Designing a minibinder against a ferritin-like diiron protein

The target was a bacterial ferritin-like diiron domain-containing protein, or possibly one domain of it.

Target sequence: MTDLNRVYADEWLAHFYFLHAAHMVSGINSEEIAEVFKKSAADELGHAGKIAERIIQLGGVPVAKIEDLANISHMSKVTFPRDTSDLKGFIKVFLEAERSAIDSYNELLKKTHQKDIVTHELIEHILEDEVADEEEFENLLG

Starting minibinder: SVKKEAKKMAKRILSFADMFEPDDASETAQRILKRMLRMFRRFLKRHFGEEVESDDEVMAAVKKIANAN

Co-folded model of the target and the binder:
């Protein structure tokens, strides 16, 4: 339960950070990168919704306050490049964030494996999306 | 360092793969593993010039690098 609320908070902060980055990126190719970040933001919002549904199904309560989301999230200290035209710098921030998320979801898979098959299957699907995003960002960095 | 990054990638792959028995992995888990191995194979080629042709060879490299000092 505590781990579900942490990844729930991570998804919300990722959603916010992707939207912020989409607005901030500038220069040549920035329109394409902004669309990638907007799509990623939408995906993270979908993940947050699925996790919230599962928390409720397990008899828990998803974190309600924005302050509390920031306090429990592993993503509370993300820092972006000051140069908004440094597109690779922005992508590198998110690549590191995706790798951290993958580690968190791997831990959840271990905890739920052969114990909570519903949560395990949900986390498998989210993890697949996160690894796909990692690959996409690696490809963009060349 | 590139070696530290390779070890982190290898440990992440091994941590995921060790969870499943060969005939117990879901189709989703199998797709995740294939993607992780593809990414690691590309990393090895890009940064070490190594050509690893099969999933078995990639997994052997994963185990070797994850356990390296």
């Amino acid at each position: 339960m505590t781990d579900l609320n942490r990844v729930y908070a991570d998804e919300w902060l990722a959603h916010f950070y992707f939207l912020h980055a989409a607005h901030m990126v500038s220069g040549i190719n920035s329109e394409e990168i902004a669309e990638v970040f907007k799509k990623s933001a939408a995906d993270e919002l979908g993940h947050a919704g699925k996790i919230a549904e599962r928390i409720i199904q397990l008899g828990g309560v998803p974190v309600a306050k924005i302050e509390d989301l920031a306090n429990i999230s592993h993503m509370s200290k993300v820092t972006f490049p000051r140069d908004t035209s440094d597109l690779k710098g922005f992508i590198k921030v998110f690549l590191e964030a995706e790798r951290s998320a993958i580690d968190s979801y791997n831990e959840l898979l271990k905890k739920t494996h052969q114990k909570d098959i519903v949560t395990h299957e949900l986390i498998e699907h989210i993890l697949e999306d996160e690894v796909a995003d990692e690959e996409e960002f690696e490809n963009l960095l060349g | 360092s590139v070696k530290k990054e390779a070890k982190k990638m290898a440990k992440r792959i091994l941590s995921f793969a060790d969870m499943f028995e060969p005939d117990d992995a879901s189709e989703t888990a199998q797709r995740i593993l294939k993607r992780m191995l593809r990414m690691f194979r590309r990393f090895l080629k890009r940064h070490f010039g190594e050509e690893v042709e099969s999933d078995d060879e990639v997994m052997a490299a994963v185990k070797k690098i994850a356990n390296a000092n």

All structures and binding effects described here were computed rather than measured, and they may be mistaken.

Round 1 tried T28→L + R35→H, and predicted binding was much weaker. Both swaps lay in the binder's second helix. Leucine rested against the target's E124, H125 and E128, as threonine had. R35 had stretched across target V131 and A132 to form a salt bridge with E135, whereas the shorter histidine kept only the V131 contact and a hydrogen bond to E135. The binder's S26 also lost its hydrogen bond to target E124. Either swap could have been responsible, and the starting sequence remained the working design.

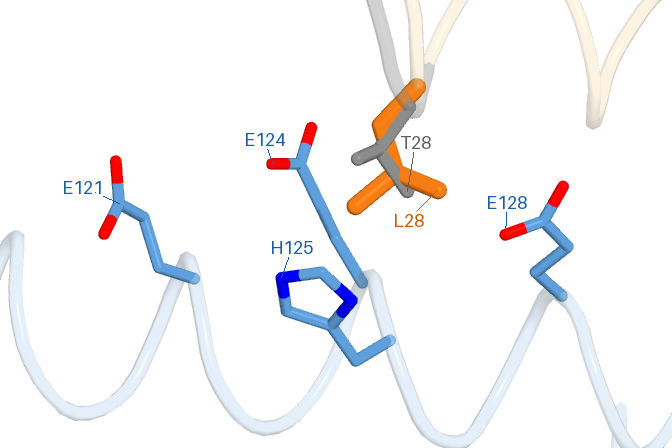
T28→L beside target E124, H125 and E128, with the old side chain in gray, the new one in orange and target residues in blue. Only one of the repeated predictions is pictured each time, with dashes for its possible hydrogen bonds; the text follows the consensus of the predictions, so the two can differ.

In round 2, R35→F + R42→N gave a far poorer predicted binder. Both arginines had paired with the target's E135, and R42 had also hydrogen-bonded to its N139. Phenylalanine still covered target V131 and A132 but offered no charge, while asparagine only grazed E135. Removing positive charge from this acidic patch probably outweighed the nonpolar contact that survived.

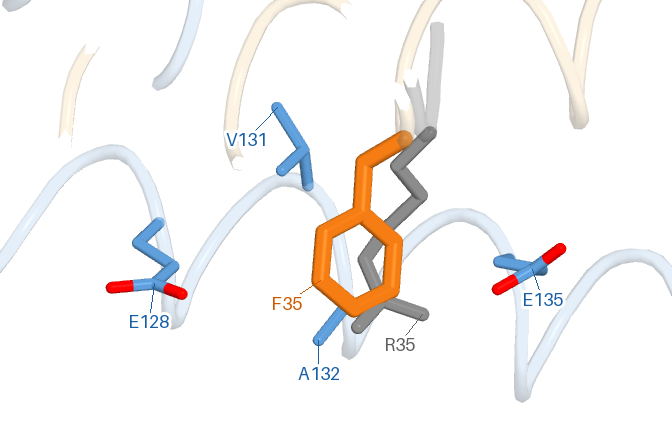
R35→F with target E128, V131, A132 and E135.

Round 3 combined R12→Y + R35→Y, which was predicted to diminish binding greatly. R12, in the first helix, had lain along the target's R99 and I102 and formed a salt bridge with its D103. The swaps thus removed a charge pair from each helix. The variant could not be placed reliably on the target, so the tyrosines' contacts were unknown.

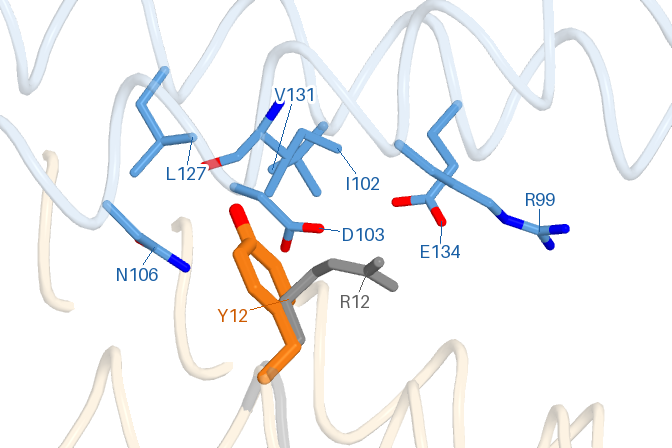
R12→Y laid onto the earlier design's pose, near target R99, I102 and D103.

With M19→Y + R35→Q in round 4, predicted binding was again much weaker. M19, at the end of the first helix, had touched the target's L109, K110 and H113 and made a backbone hydrogen bond to H113. Tyrosine kept the side-chain contacts but not that bond, and the neighboring binder residue F20 lost contact with target H113 and H120, perhaps displaced by the larger ring. Glutamine at 35 touched only target V131.

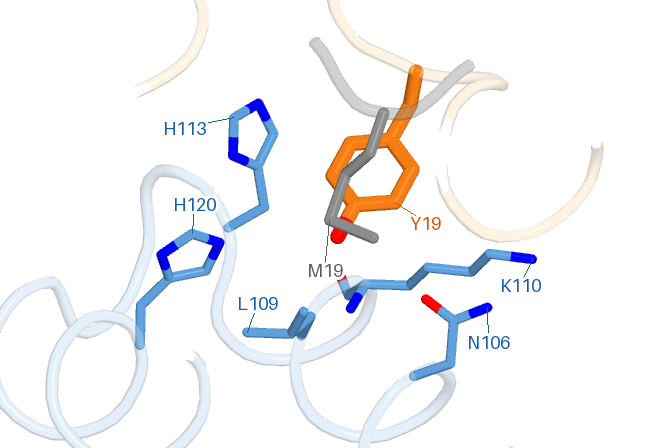
M19→Y among target L109, K110, H113 and H120.

Round 5 made R12→M + F16→L, producing a poorer predicted binder. Methionine lay against the target's I102 and D103 but could not form a salt bridge. F16, a turn further along, had fitted against target N106, L109 and L127. Leucine only brushed N106 and L109, and binder F20 again lost its contacts. The smaller side chain may have left this largely nonpolar patch underfilled, although the lost charge pair could equally have mattered.

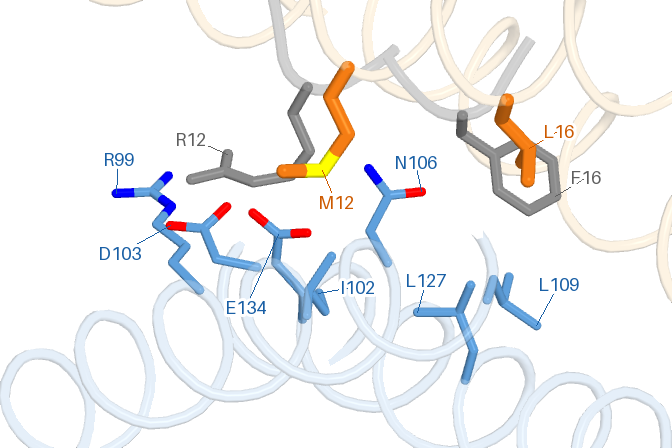
R12→M + F16→L with target I102, D103, N106, L109 and L127.

The swaps of round 6, S26→E + M39→G, were predicted to diminish binding sharply. In the loop between the helices, S26 had hydrogen-bonded to the target's E124, and glutamate put a like charge there instead. M39 had rested on target E134 and E135, while glycine made no lasting contact and tends to destabilize helices. Binder R42 also lost its hydrogen bond to target N139. Repulsion and a gap in the interface were both plausible causes.

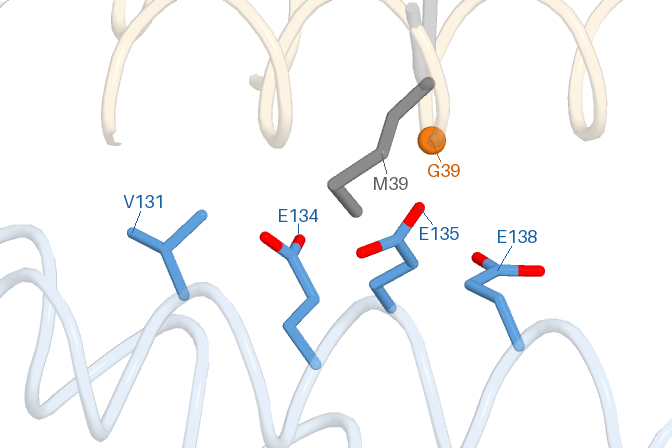
M39→G facing target V131, E134, E135 and E138.

Round 7 introduced F20→Y + R31→S and left predicted binding about the same. Tyrosine kept the loop's contact with the target's H113, and its hydroxyl allowed hydrogen bonds to H120 and E124. In the second helix, serine replaced a salt bridge to target E128 with a hydrogen bond. Both swaps may have been harmless, or a gain may have offset a loss. Neither was kept.

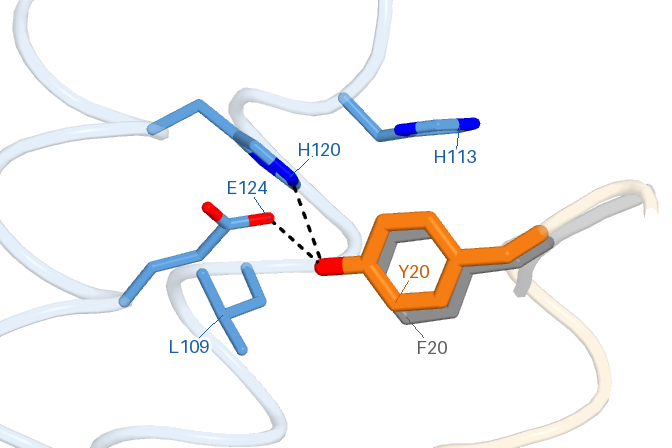
F20→Y near target H113, H120 and E124.

Round 8 paired R12→Y + R35→W, and the variant was a much poorer predicted binder. As in round 3, aromatic rings replaced the arginines that had paired with target D103 and E135, and no dependable bound structure emerged. Lost charge and added bulk could not be told apart.

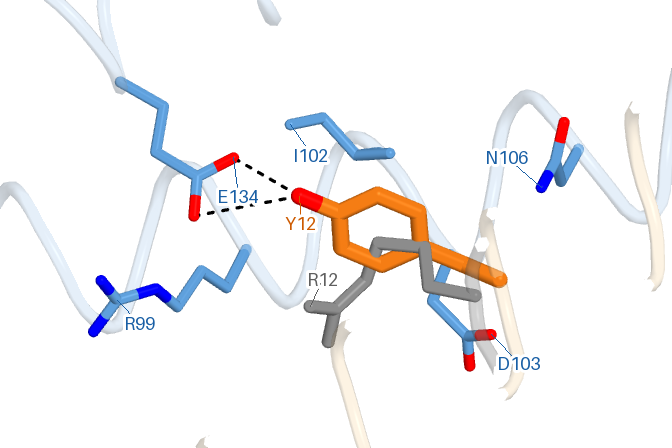
R12→Y with target R99, I102, D103, N106 and E134.

For R35→Q + R42→H in round 9, predicted binding was far weaker. Glutamine reached only the target's V131, and histidine made no steady contact. A new salt bridge from binder R46 to target E138 did not rescue the variant. Together with round 2, this suggested that shorter, largely uncharged side chains were poor substitutes for the arginines around E135.

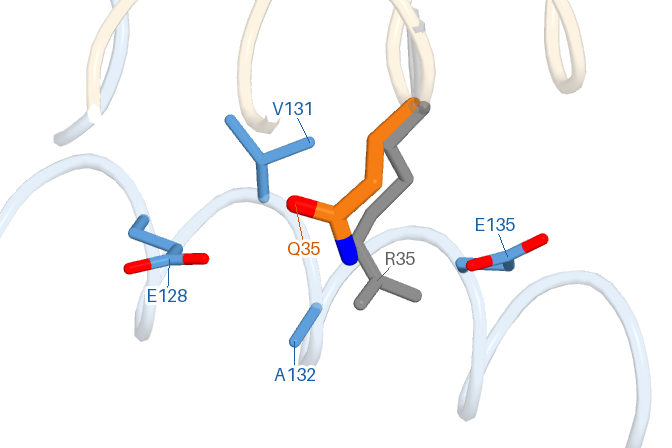
R35→Q opposite target V131, A132 and E135.

Round 10 tested F20→A + R35→E, which was predicted to diminish binding. Alanine gave up the contacts with target H113 and H120, and binder M19 lost its backbone bond to H113. Glutamate brought negative charge near the target's E128 and E135, yet it still touched V131 and A132 and hydrogen-bonded to the A132 backbone. This charge reversal fared less badly than the earlier variants at 35, so charge alone could not explain the size of those losses.

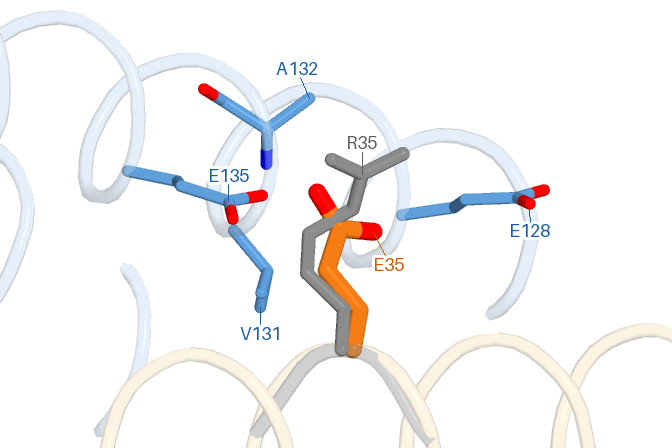
R35→E among target E128, V131, A132 and E135.

In round 11, R31→V + R46→L made predicted binding weaker. Valine touched the target's E128 but, unlike arginine or the serine of round 7, could make no polar bond to it. Position 46, further along the same helix, only skimmed target G142 before and after. Binder R42 traded its hydrogen bond to target N139 for one to the G142 backbone. Position 31 may favor a polar group, though neither swap was tested alone.

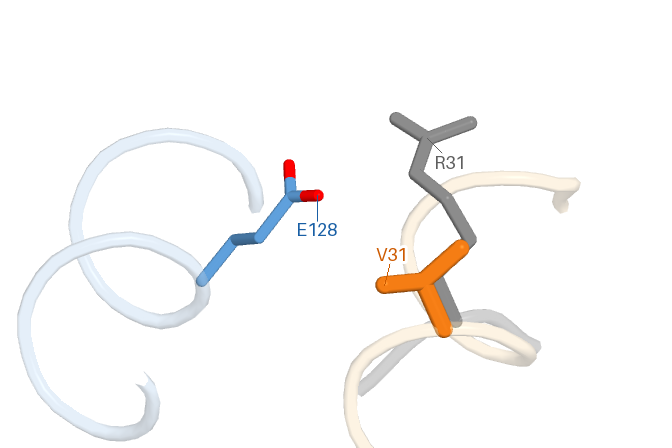
R31→V next to target E128.

Round 12 brought S15→V + M19→V, a pair predicted to boost binding. At 15, in the first helix, a hydrogen bond to the target's K110 gave way to contact with its N106, which binder F16 no longer touched. V19 preserved methionine's contacts with target L109, K110 and H113, including the backbone bond, and binder R12 gained a backbone hydrogen bond to N106. The compact valines may have let the helix sit more snugly. This variant became the working design.

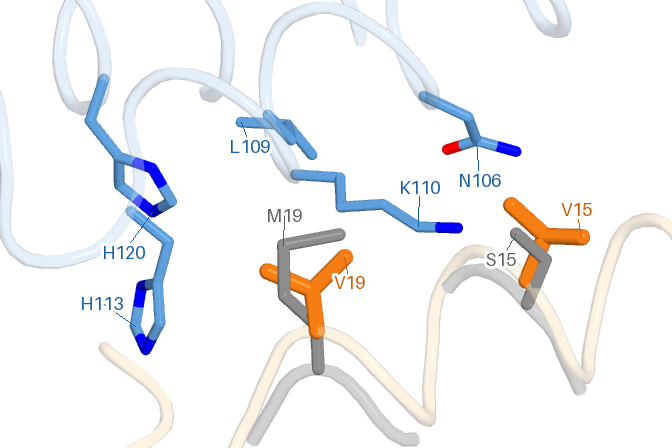
S15→V + M19→V against target N106, L109, K110 and H113.

Round 13 applied F16→V + I32→T to that design and yielded a poorer predicted binder. V16 lost the target's L109 and scarcely reached L127. In the second helix, I32 had touched target E124, L127 and E128, whereas the smaller, more polar threonine met L127 and V131. As in round 5, shrinking residue 16 was accompanied by loss of binder F20's contacts, suggesting that the two rings worked together.

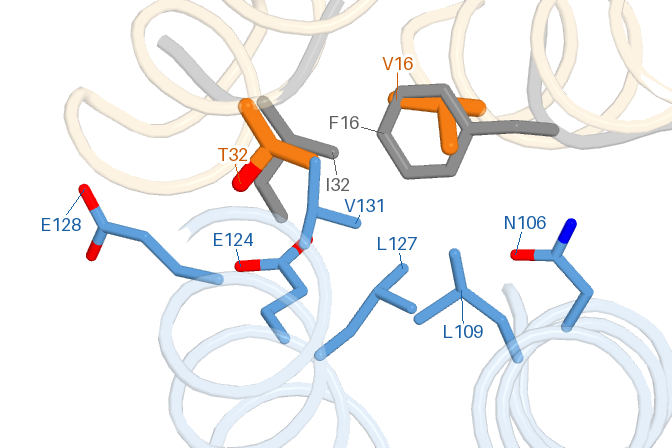
F16→V + I32→T around target L109, E124, L127, E128 and V131.

After V19→M + F20→V in round 14, predicted binding was weaker. The restored methionine touched the target's L109 and K110 but not H113, and valine at 20 made no steady contact. Since methionine had reached H113 when F20 was present, losing the ring may have loosened this whole end of the interface.

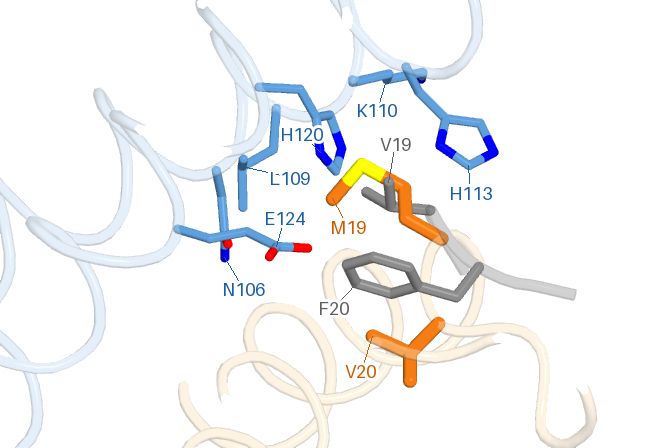
V19→M + F20→V near target L109, K110, H113 and H120.

Round 15 tried M9→R + D23→G, and predicted binding was stronger. M9, in the first helix, had made no lasting target contact. Arginine formed a salt bridge with the target's E138, despite lying near its positive R99. Loop position 23 made no steady contact in either form, although glycine removed a negative charge and could have eased the turn. Binder R46 gained a hydrogen bond to the backbone of target G142, while R12 lost its bond to N106. The new salt bridge was the most visible explanation, but its effect was not isolated. Both swaps entered the working design.

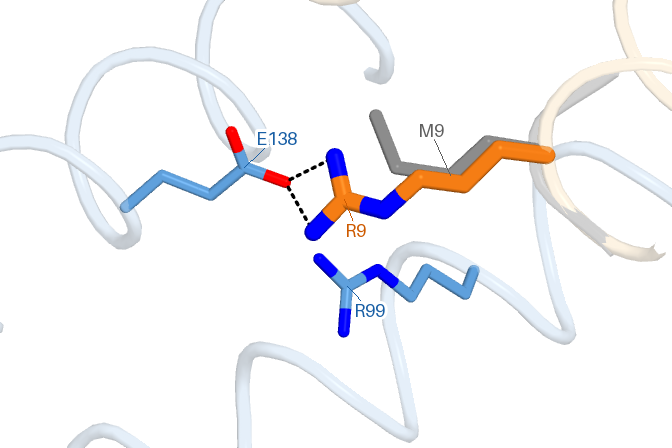
M9→R with target R99 and E138.

In round 16, S26→T + R46→K left predicted binding essentially unchanged. Threonine retained the hydroxyl bond to the target's E124 and added close contact with it, while binder I32 lost touch with that residue. Lysine kept the bond to the backbone of target G142. These conservative swaps were not adopted.

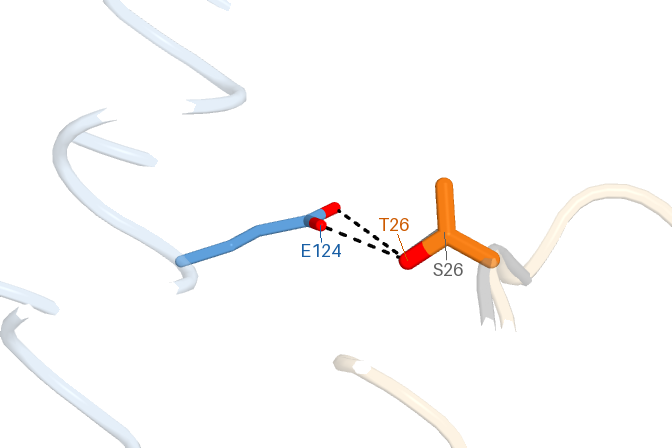
S26→T beside target E124.

Round 17 combined P22→N + R46→K, with no appreciable change in predicted binding. Neither proline nor asparagine at this loop position engaged the target steadily, and lysine again stood in for arginine at target G142. The working design stayed as it was.

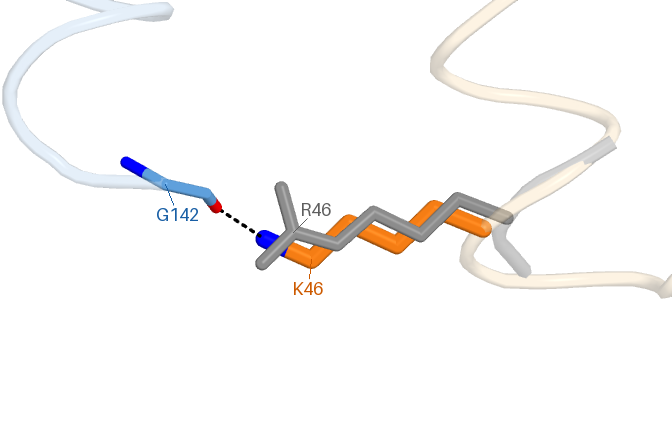
R46→K beside target G142.

The best design was therefore that of round 15, carrying M9→R + S15→V + M19→V + D23→G. It was a better predicted binder than the start, with a confidently modelled interface.

Final minibinder: SVKKEAKKRAKRILVFADVFEPGDASETAQRILKRMLRMFRRFLKRHFGEEVESDDEVMAAVKKIANAN

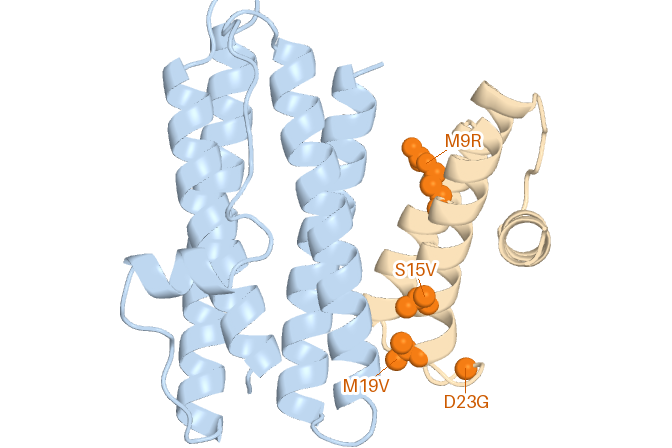
The whole final complex, with the target in pale blue, the binder in pale orange and side chains that differ from the start as orange spheres.

Every round changed two residues, so the lessons for single positions are inferences. The predictions favor a binder that meets this target's acidic residues with long, positive side chains: R12 at target D103, R9 at E138, and R35, R38 and R42 around E135. They also favor nonpolar cover, with F16 and I32 over the target's L109 and L127, M39 against its E134 and E135, and compact valines at 15 and 19. Binder position 20 appears to need an aromatic ring beside target H113 and H120, 26 a small hydroxyl side chain for E124, and 31 a polar partner for E128. Position 46 tolerated lysine as well as arginine.

The predictions argue against replacing R35, putting aromatic rings at both 12 and 35, shrinking the side chains at 16, 20, 32 or 39, and placing negative charges opposite the target's glutamates.